The target is the alpha chain of Conodipine-M from Ostreidae, or possibly one domain of it. The binding site lies mainly along one of its helices and a neighbouring loop, which face the first and fourth helices of a 93-residue minibinder.

Target sequence: MKTACVLLGLLTVSVSASDYCQEHAPAGAVNGCSVPLLHFQYEPQFTPSCNKHDICYHCGHHFGITRSQCDHKFLNNMKATCVSKKRLINCQHSAEAFFAAVRTAGGLFYMSDTPHYCIESWVRHCLT

Starting binder: MSKKEEDALKQAIIKPKLFVVIVLIEQYADNPQNAKIGKDTQKAIKNARSVTKTLGVDTSGADSLIKKFDAHLKTGDQEKYSDFMSTFIEVIS

All structures and binding effects described here are computed predictions, not laboratory measurements.

## Design 1: Lys15

What does aspartate in place of Lys15 do in the binder's first helix? It is expected to reduce affinity relative to the start. Lysine rests against the target's Thr104 and hydrogen-bonds to its backbone. The variant has no reliable placement, but a short, acidic side chain probably cannot supply that bond.

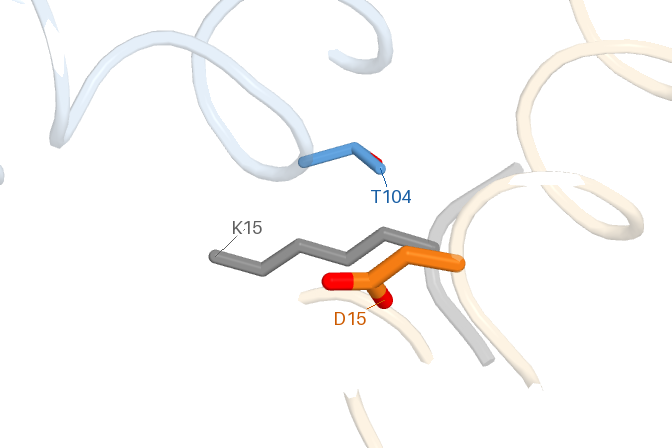
Aspartate in place of Lys15 near target Thr104, with the old side chain gray, the new one orange and the target blue. The close-ups each come from a single predicted structure, whose polar contacts are dashed; the description keeps to bonds found in a majority of the models.

## Design 2: Gly61 and Ala71

How does the binder fare with serine in place of Gly61 and lysine in place of Ala71? The result is a predicted loss. Neither original residue, both in the third helix, touches the target steadily, and the variant's position is uncertain, so contacts do not explain it.

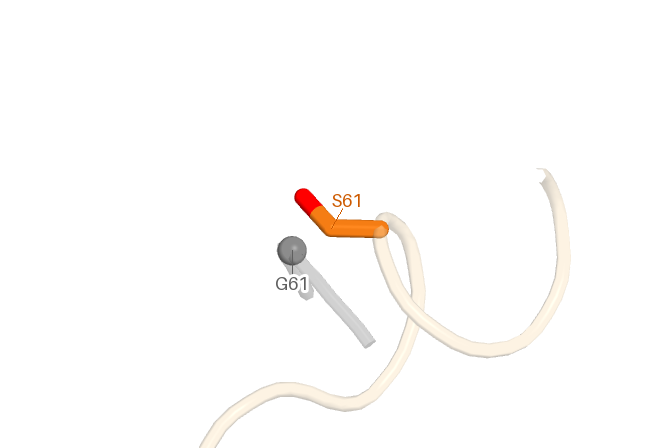
Serine in place of Gly61, with no target residue close enough to draw.

## Design 3: Gln78 and Ile92

What about histidine in place of Gln78 and threonine in place of Ile92, both in the fourth helix? Together they are expected to reduce affinity. Gln78 only grazes the target's Ile89 and His93, whereas Ile92 sits against its Phe99, Ala100 and Arg103. No dependable complex emerges, and this design alone cannot separate the mutations.

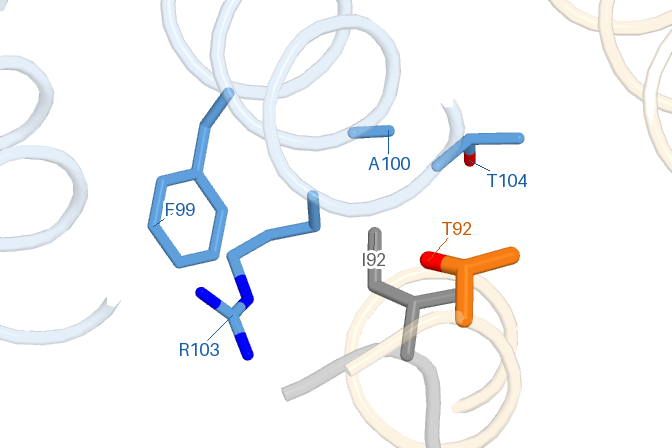
Threonine in place of Ile92, with target Phe99, Ala100 and Arg103.

## Design 4: Ile92

What does threonine in place of Ile92 do alone? It gives a predicted loss, with no clear binding arrangement. Threonine is smaller and carries a hydroxyl, so it likely suits the nonpolar surface of the target's Phe99 and Ala100 less well.

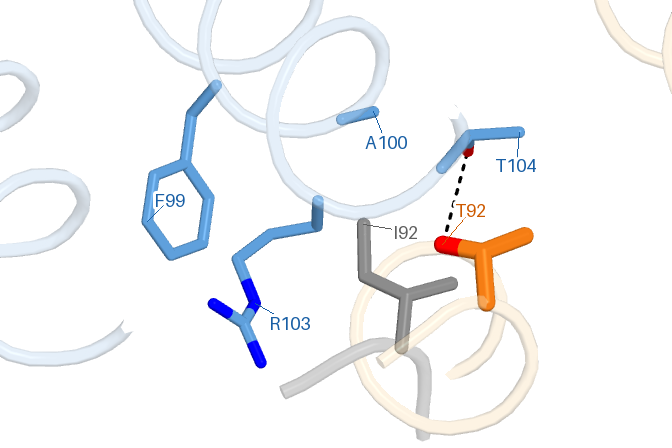
Threonine in place of Ile92, beside target Phe99, Ala100, Arg103 and Thr104.

## Design 5: Val23

How does phenylalanine in place of Val23 affect binding? This first-helix mutation is expected to reduce affinity. Valine touches Leu38 in the target's loop. An aromatic ring may be too bulky there, although the variant cannot be placed reliably enough to tell.

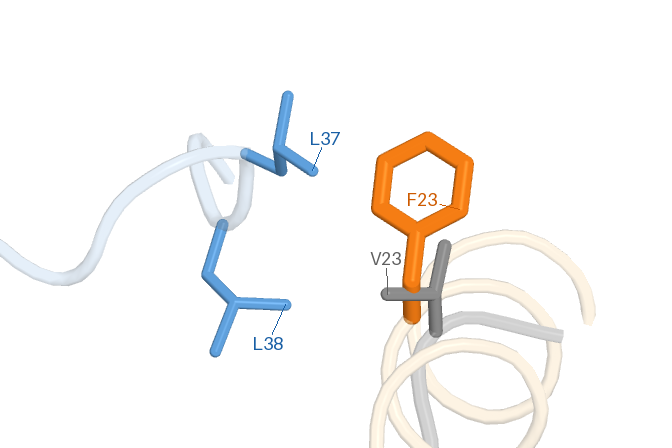
Phenylalanine in place of Val23, near target Leu37 and Leu38.

## Design 6: Ile89

What follows from valine in place of the binder's Ile89? A predicted gain makes this design the current lead. Valine keeps the fourth helix against the target's Glu96 and Phe99, while binder Phe19 gains contact with target Ala105, and binder Val23 with target Leu37. Removing one carbon may let the helices settle more comfortably.

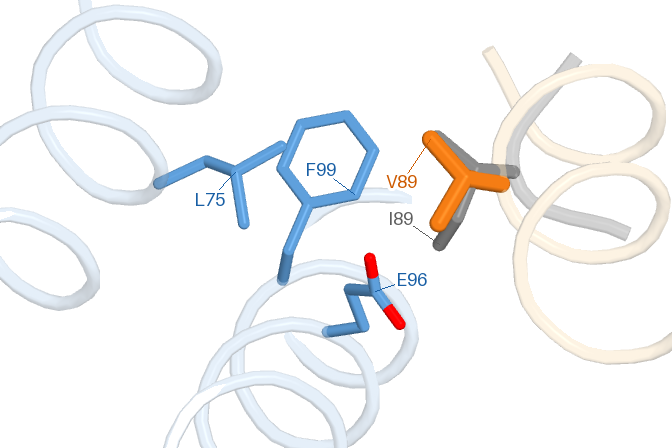
Valine in place of Ile89, with target Leu75, Glu96 and Phe99.

## Design 7: Ser82

What happens with asparagine in place of Ser82? The mutation is expected to reduce affinity. In the current lead, this fourth-helix serine hydrogen-bonds to the target's His93. The longer amide may not match that geometry, though the new complex is too uncertain to confirm this.

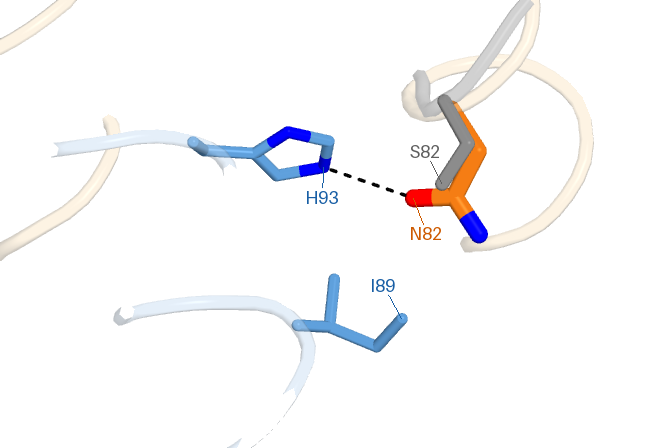
Asparagine in place of Ser82, near target Ile89 and His93.

## Design 8: Phe19 and Glu26

How do serine in place of Phe19 and aspartate in place of Glu26 fare in the first helix? They bring a large predicted loss. Phe19 covers the target's Ala101, Thr104 and Ala105. Glu26 meets its Leu38, Phe40 and Ala97 and hydrogen-bonds to its Ser94. Shortening both side chains plausibly sacrifices packing, but the variant has no trustworthy placement.

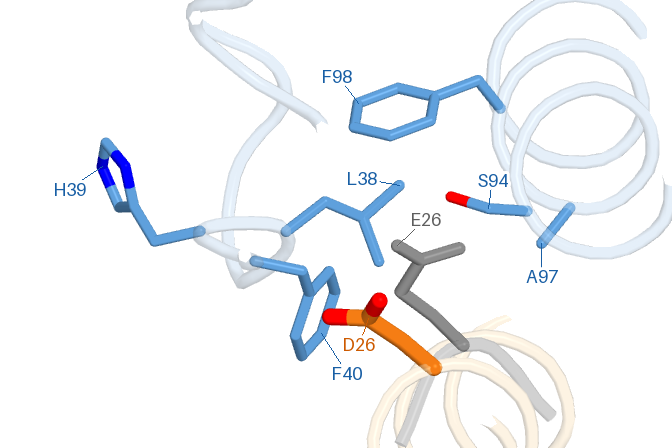
Aspartate in place of Glu26, overlaid on the current lead's pose near target Leu38, Phe40, Ser94 and Ala97.

## Design 9: Glu26

What does leucine in place of Glu26 do? It is expected to enhance affinity greatly, and it joins Val89 in the current lead. Leucine gives up the hydrogen bond to the target's Ser94 and nestles against its Phe40, Ala97 and Phe98. This hydrophobic patch probably accepts a hydrocarbon more readily than a charge, which is costly to remove from water.

Elsewhere, binder Asp30 gains contact with target Phe40 and hydrogen bonds with target Gln41. The binder's Phe19 and Val23 lose touch with target Ala101 and Leu37, respectively.

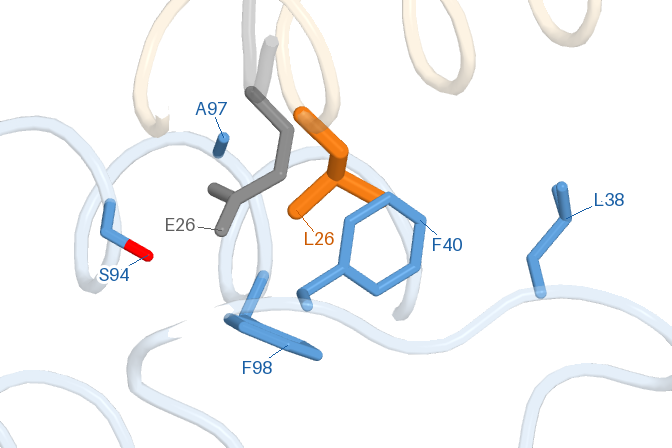
Leucine in place of Glu26, among target Phe40, Ser94, Ala97 and Phe98.

## Design 10: Pro32

What comes of isoleucine in place of Pro32, in the loop after the first helix? The predicted loss is large, and the binding arrangement is unresolved. Proline only brushes the target's Asn90, so contacts explain little. Its rigid ring may instead help shape the binder's loop.

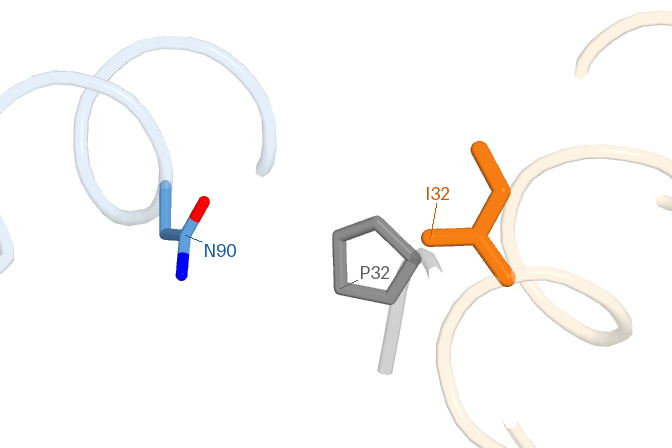
Isoleucine in place of Pro32, overlaid on the current lead's pose near target Asn90.

## Design 11: Val89 and Ile92

How does isoleucine in place of Val89 combine with threonine in place of Ile92? The pair is expected to reduce affinity. Binder position 89 still meets the target's Glu96 and Phe99, but Thr92 keeps only target Ala100, losing Phe99 and Arg103. Both mutations may contribute, since each residue is the less favored option in an earlier single comparison.

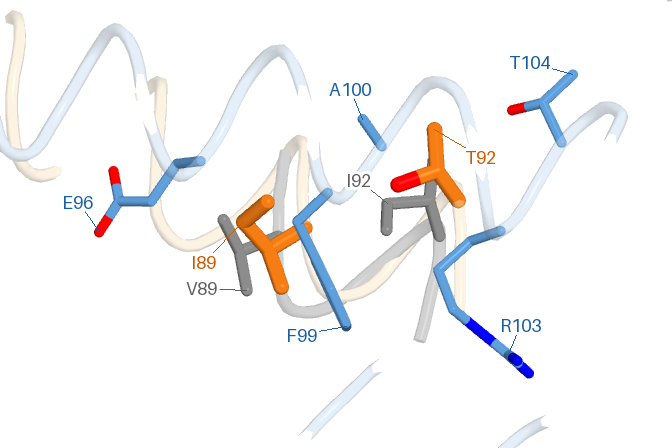
Isoleucine in place of Val89 and threonine in place of Ile92, with target Glu96, Phe99, Ala100 and Arg103.

## Design 12: Ile22 and Ala29

What about alanine in place of Ile22 and isoleucine in place of Ala29? The outcome is a predicted gain, and both first-helix mutations enter the current lead. Ala22 retains the target's Ala100 and Ala101 but releases its Thr104. Ile29 reaches the target's Asn90 and His93 as well as Ser94, which alanine already touches. Binder Phe19 regains target Ala101, and binder Ile25 meets target Ala97, though binder Lys15 now approaches the like-charged target Arg67. Shifting bulk along the helix may improve the fit, but neither mutation can be credited alone.

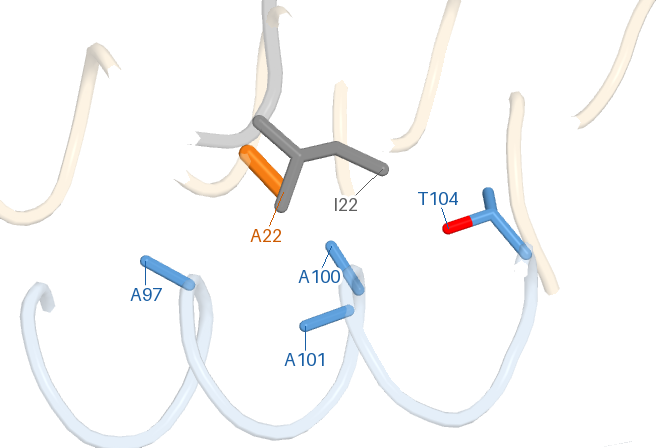
Alanine in place of Ile22, facing target Ala97, Ala100, Ala101 and Thr104.

## Design 13: Leu26 and Met85

What happens with threonine in place of both Leu26 and Met85? This is expected to reduce affinity sharply. Leu26 lies against the target's Phe40, Ser94, Ala97 and Phe98, and Met85, in the fourth helix, against its His93 and Glu96. Short, polar replacements probably cover these surfaces poorly, although their contacts cannot be established.

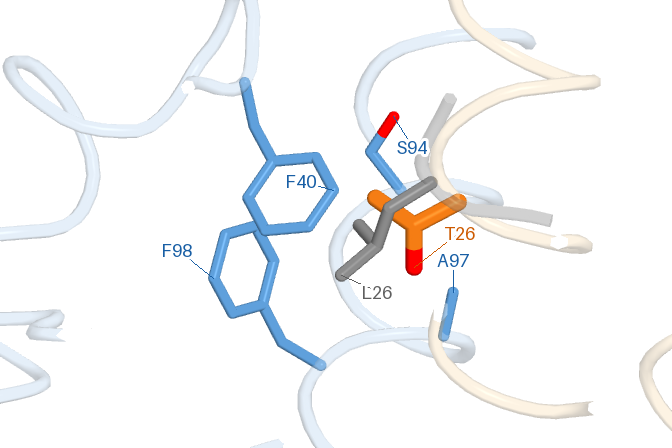
Threonine in place of Leu26, with target Phe40, Ser94, Ala97 and Phe98.

## Design 14: Phe19

How does aspartate in place of Phe19 fare? It produces a predicted loss. Aspartate keeps contact with the target's Ala105 and adds a hydrogen bond to its Thr104, but loses its Ala101. The new bond apparently does not repay the removal of a ring lying over two alanines.

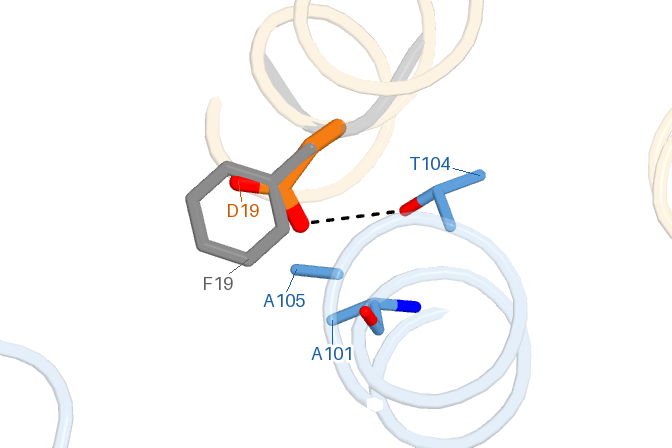
Aspartate in place of Phe19, beside target Ala101, Thr104 and Ala105.

## Design 15: Leu26

What does glycine in place of Leu26 do? It is expected to reduce affinity. Where leucine fills the hydrophobic patch, glycine merely skims the target's Leu38, Phe40 and Ala97. New contacts from elsewhere on the first helix to target Val35 and Leu37 seem not to compensate, and glycine may also loosen the helix.

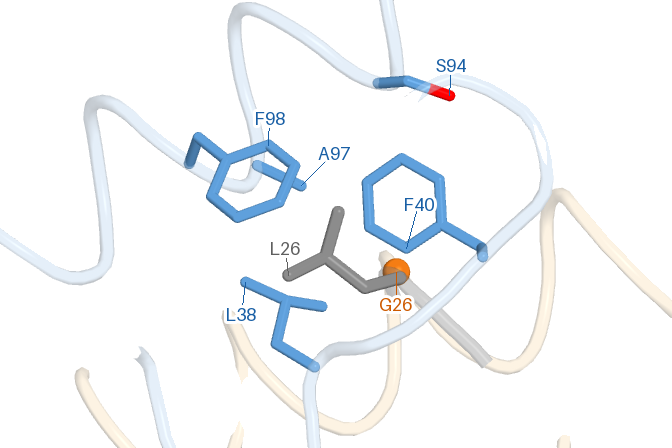
Glycine in place of Leu26, near target Leu38, Phe40, Ala97 and Phe98.

## Design 16: Ala22 and Ile29

What follows from methionine in place of Ala22 and serine in place of Ile29? A large predicted loss results. Met22 keeps the target's Ala101 and trades its Ala100 for Thr104. Ser29 loses the target's Asn90 and hardly reaches its His93 and Ser94. Moving bulk back toward binder position 22 may spoil the fit, though the two effects are not separated.

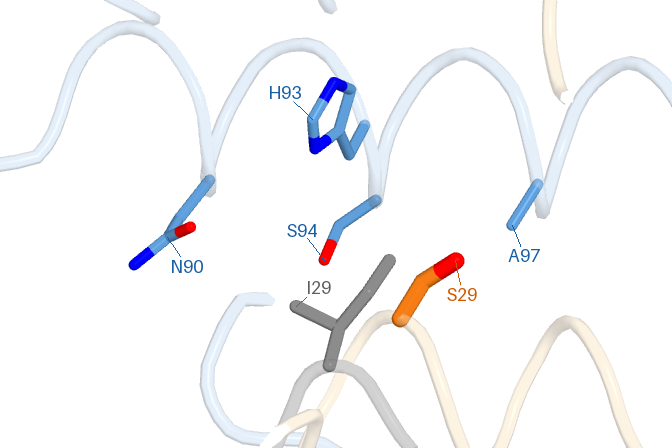
Serine in place of Ile29, with target Asn90, His93, Ser94 and Ala97.

## Design 17: Ala22 and Ile92

How do tyrosine in place of Ala22 and arginine in place of Ile92 affect binding? They are expected to reduce affinity greatly, and no convincing complex forms. Tyrosine may crowd the target's Ala100 and Ala101, where alanine fits. Arginine would replace nonpolar packing with a positive charge near the target's Arg103. Either or both could be responsible.

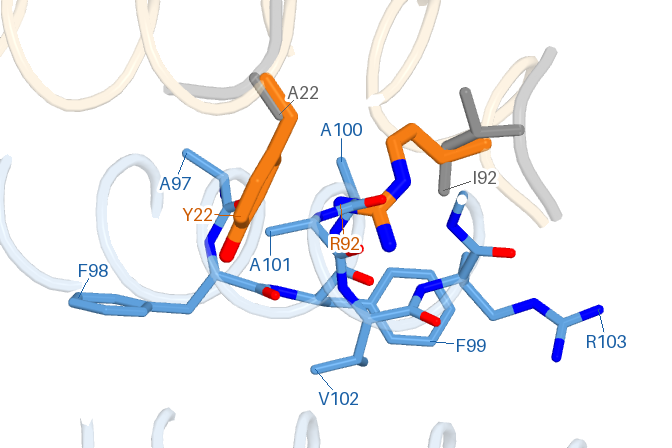
Tyrosine in place of Ala22 and arginine in place of Ile92, overlaid on the current lead's pose near target Ala100, Ala101 and Arg103.

## Design 18: Ser93

What does aspartate in place of Ser93 do at the binder's C-terminus? Predicted affinity is essentially unchanged, and the current lead stays. Serine's backbone hydrogen-bonds to the target's Arg103. Aspartate forms a salt bridge with that arginine, hydrogen-bonds to target His72 and touches target Phe99. At a chain end, competition from water and lost mobility may offset these additions.

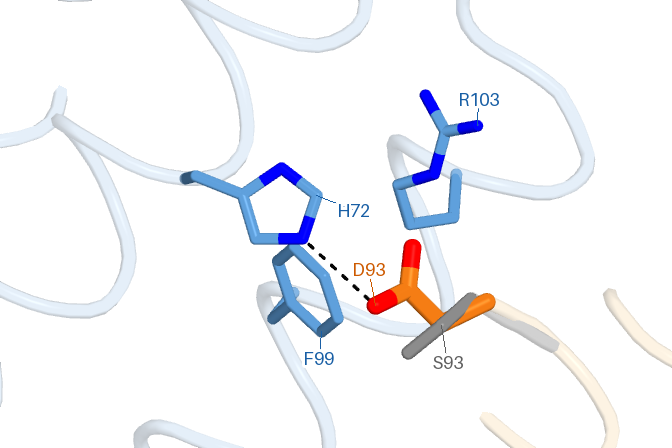
Aspartate in place of Ser93, with target His72, Phe99 and Arg103.

## What the predictions favor

Design 12 is the best overall, with a confidently modelled interface and a large predicted gain over the start. It carries alanine in place of Ile22, leucine in place of Glu26, isoleucine in place of Ala29 and valine in place of Ile89.

Final binder: MSKKEEDALKQAIIKPKLFVVAVLILQYIDNPQNAKIGKDTQKAIKNARSVTKTLGVDTSGADSLIKKFDAHLKTGDQEKYSDFMSTFVEVIS

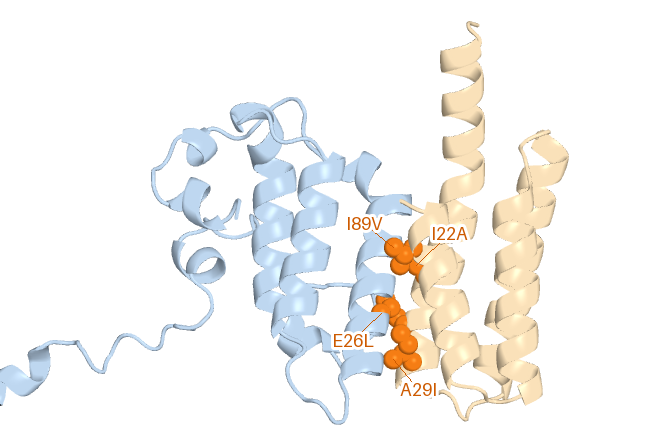
The final complex, with the target pale blue, the binder pale orange and side chains that differ from the start as orange spheres.

The predictions favor a largely nonpolar face spread across two binder helices. On the first, Leu26 serves the patch formed by target Phe40, Ala97 and Phe98, and Phe19 covers target Ala101 and Ala105. A small residue at binder position 22 and a larger hydrophobic one at 29 are favored as a pair. On the fourth helix, compact Val89 and hydrophobic Ile92 meet the surface around target Phe99. Around this core, binder Asp30 hydrogen-bonds to target Gln41, and the binder's Lys15, Pro32 and Ser82 each outperform the one replacement tried.

The predictions disfavor acidic residues at binder positions 15, 19 and 26, glycine at 26, phenylalanine at 23 and threonine at 92. Well-fitted nonpolar side chains appear to count for more on this target than additional polar bonds.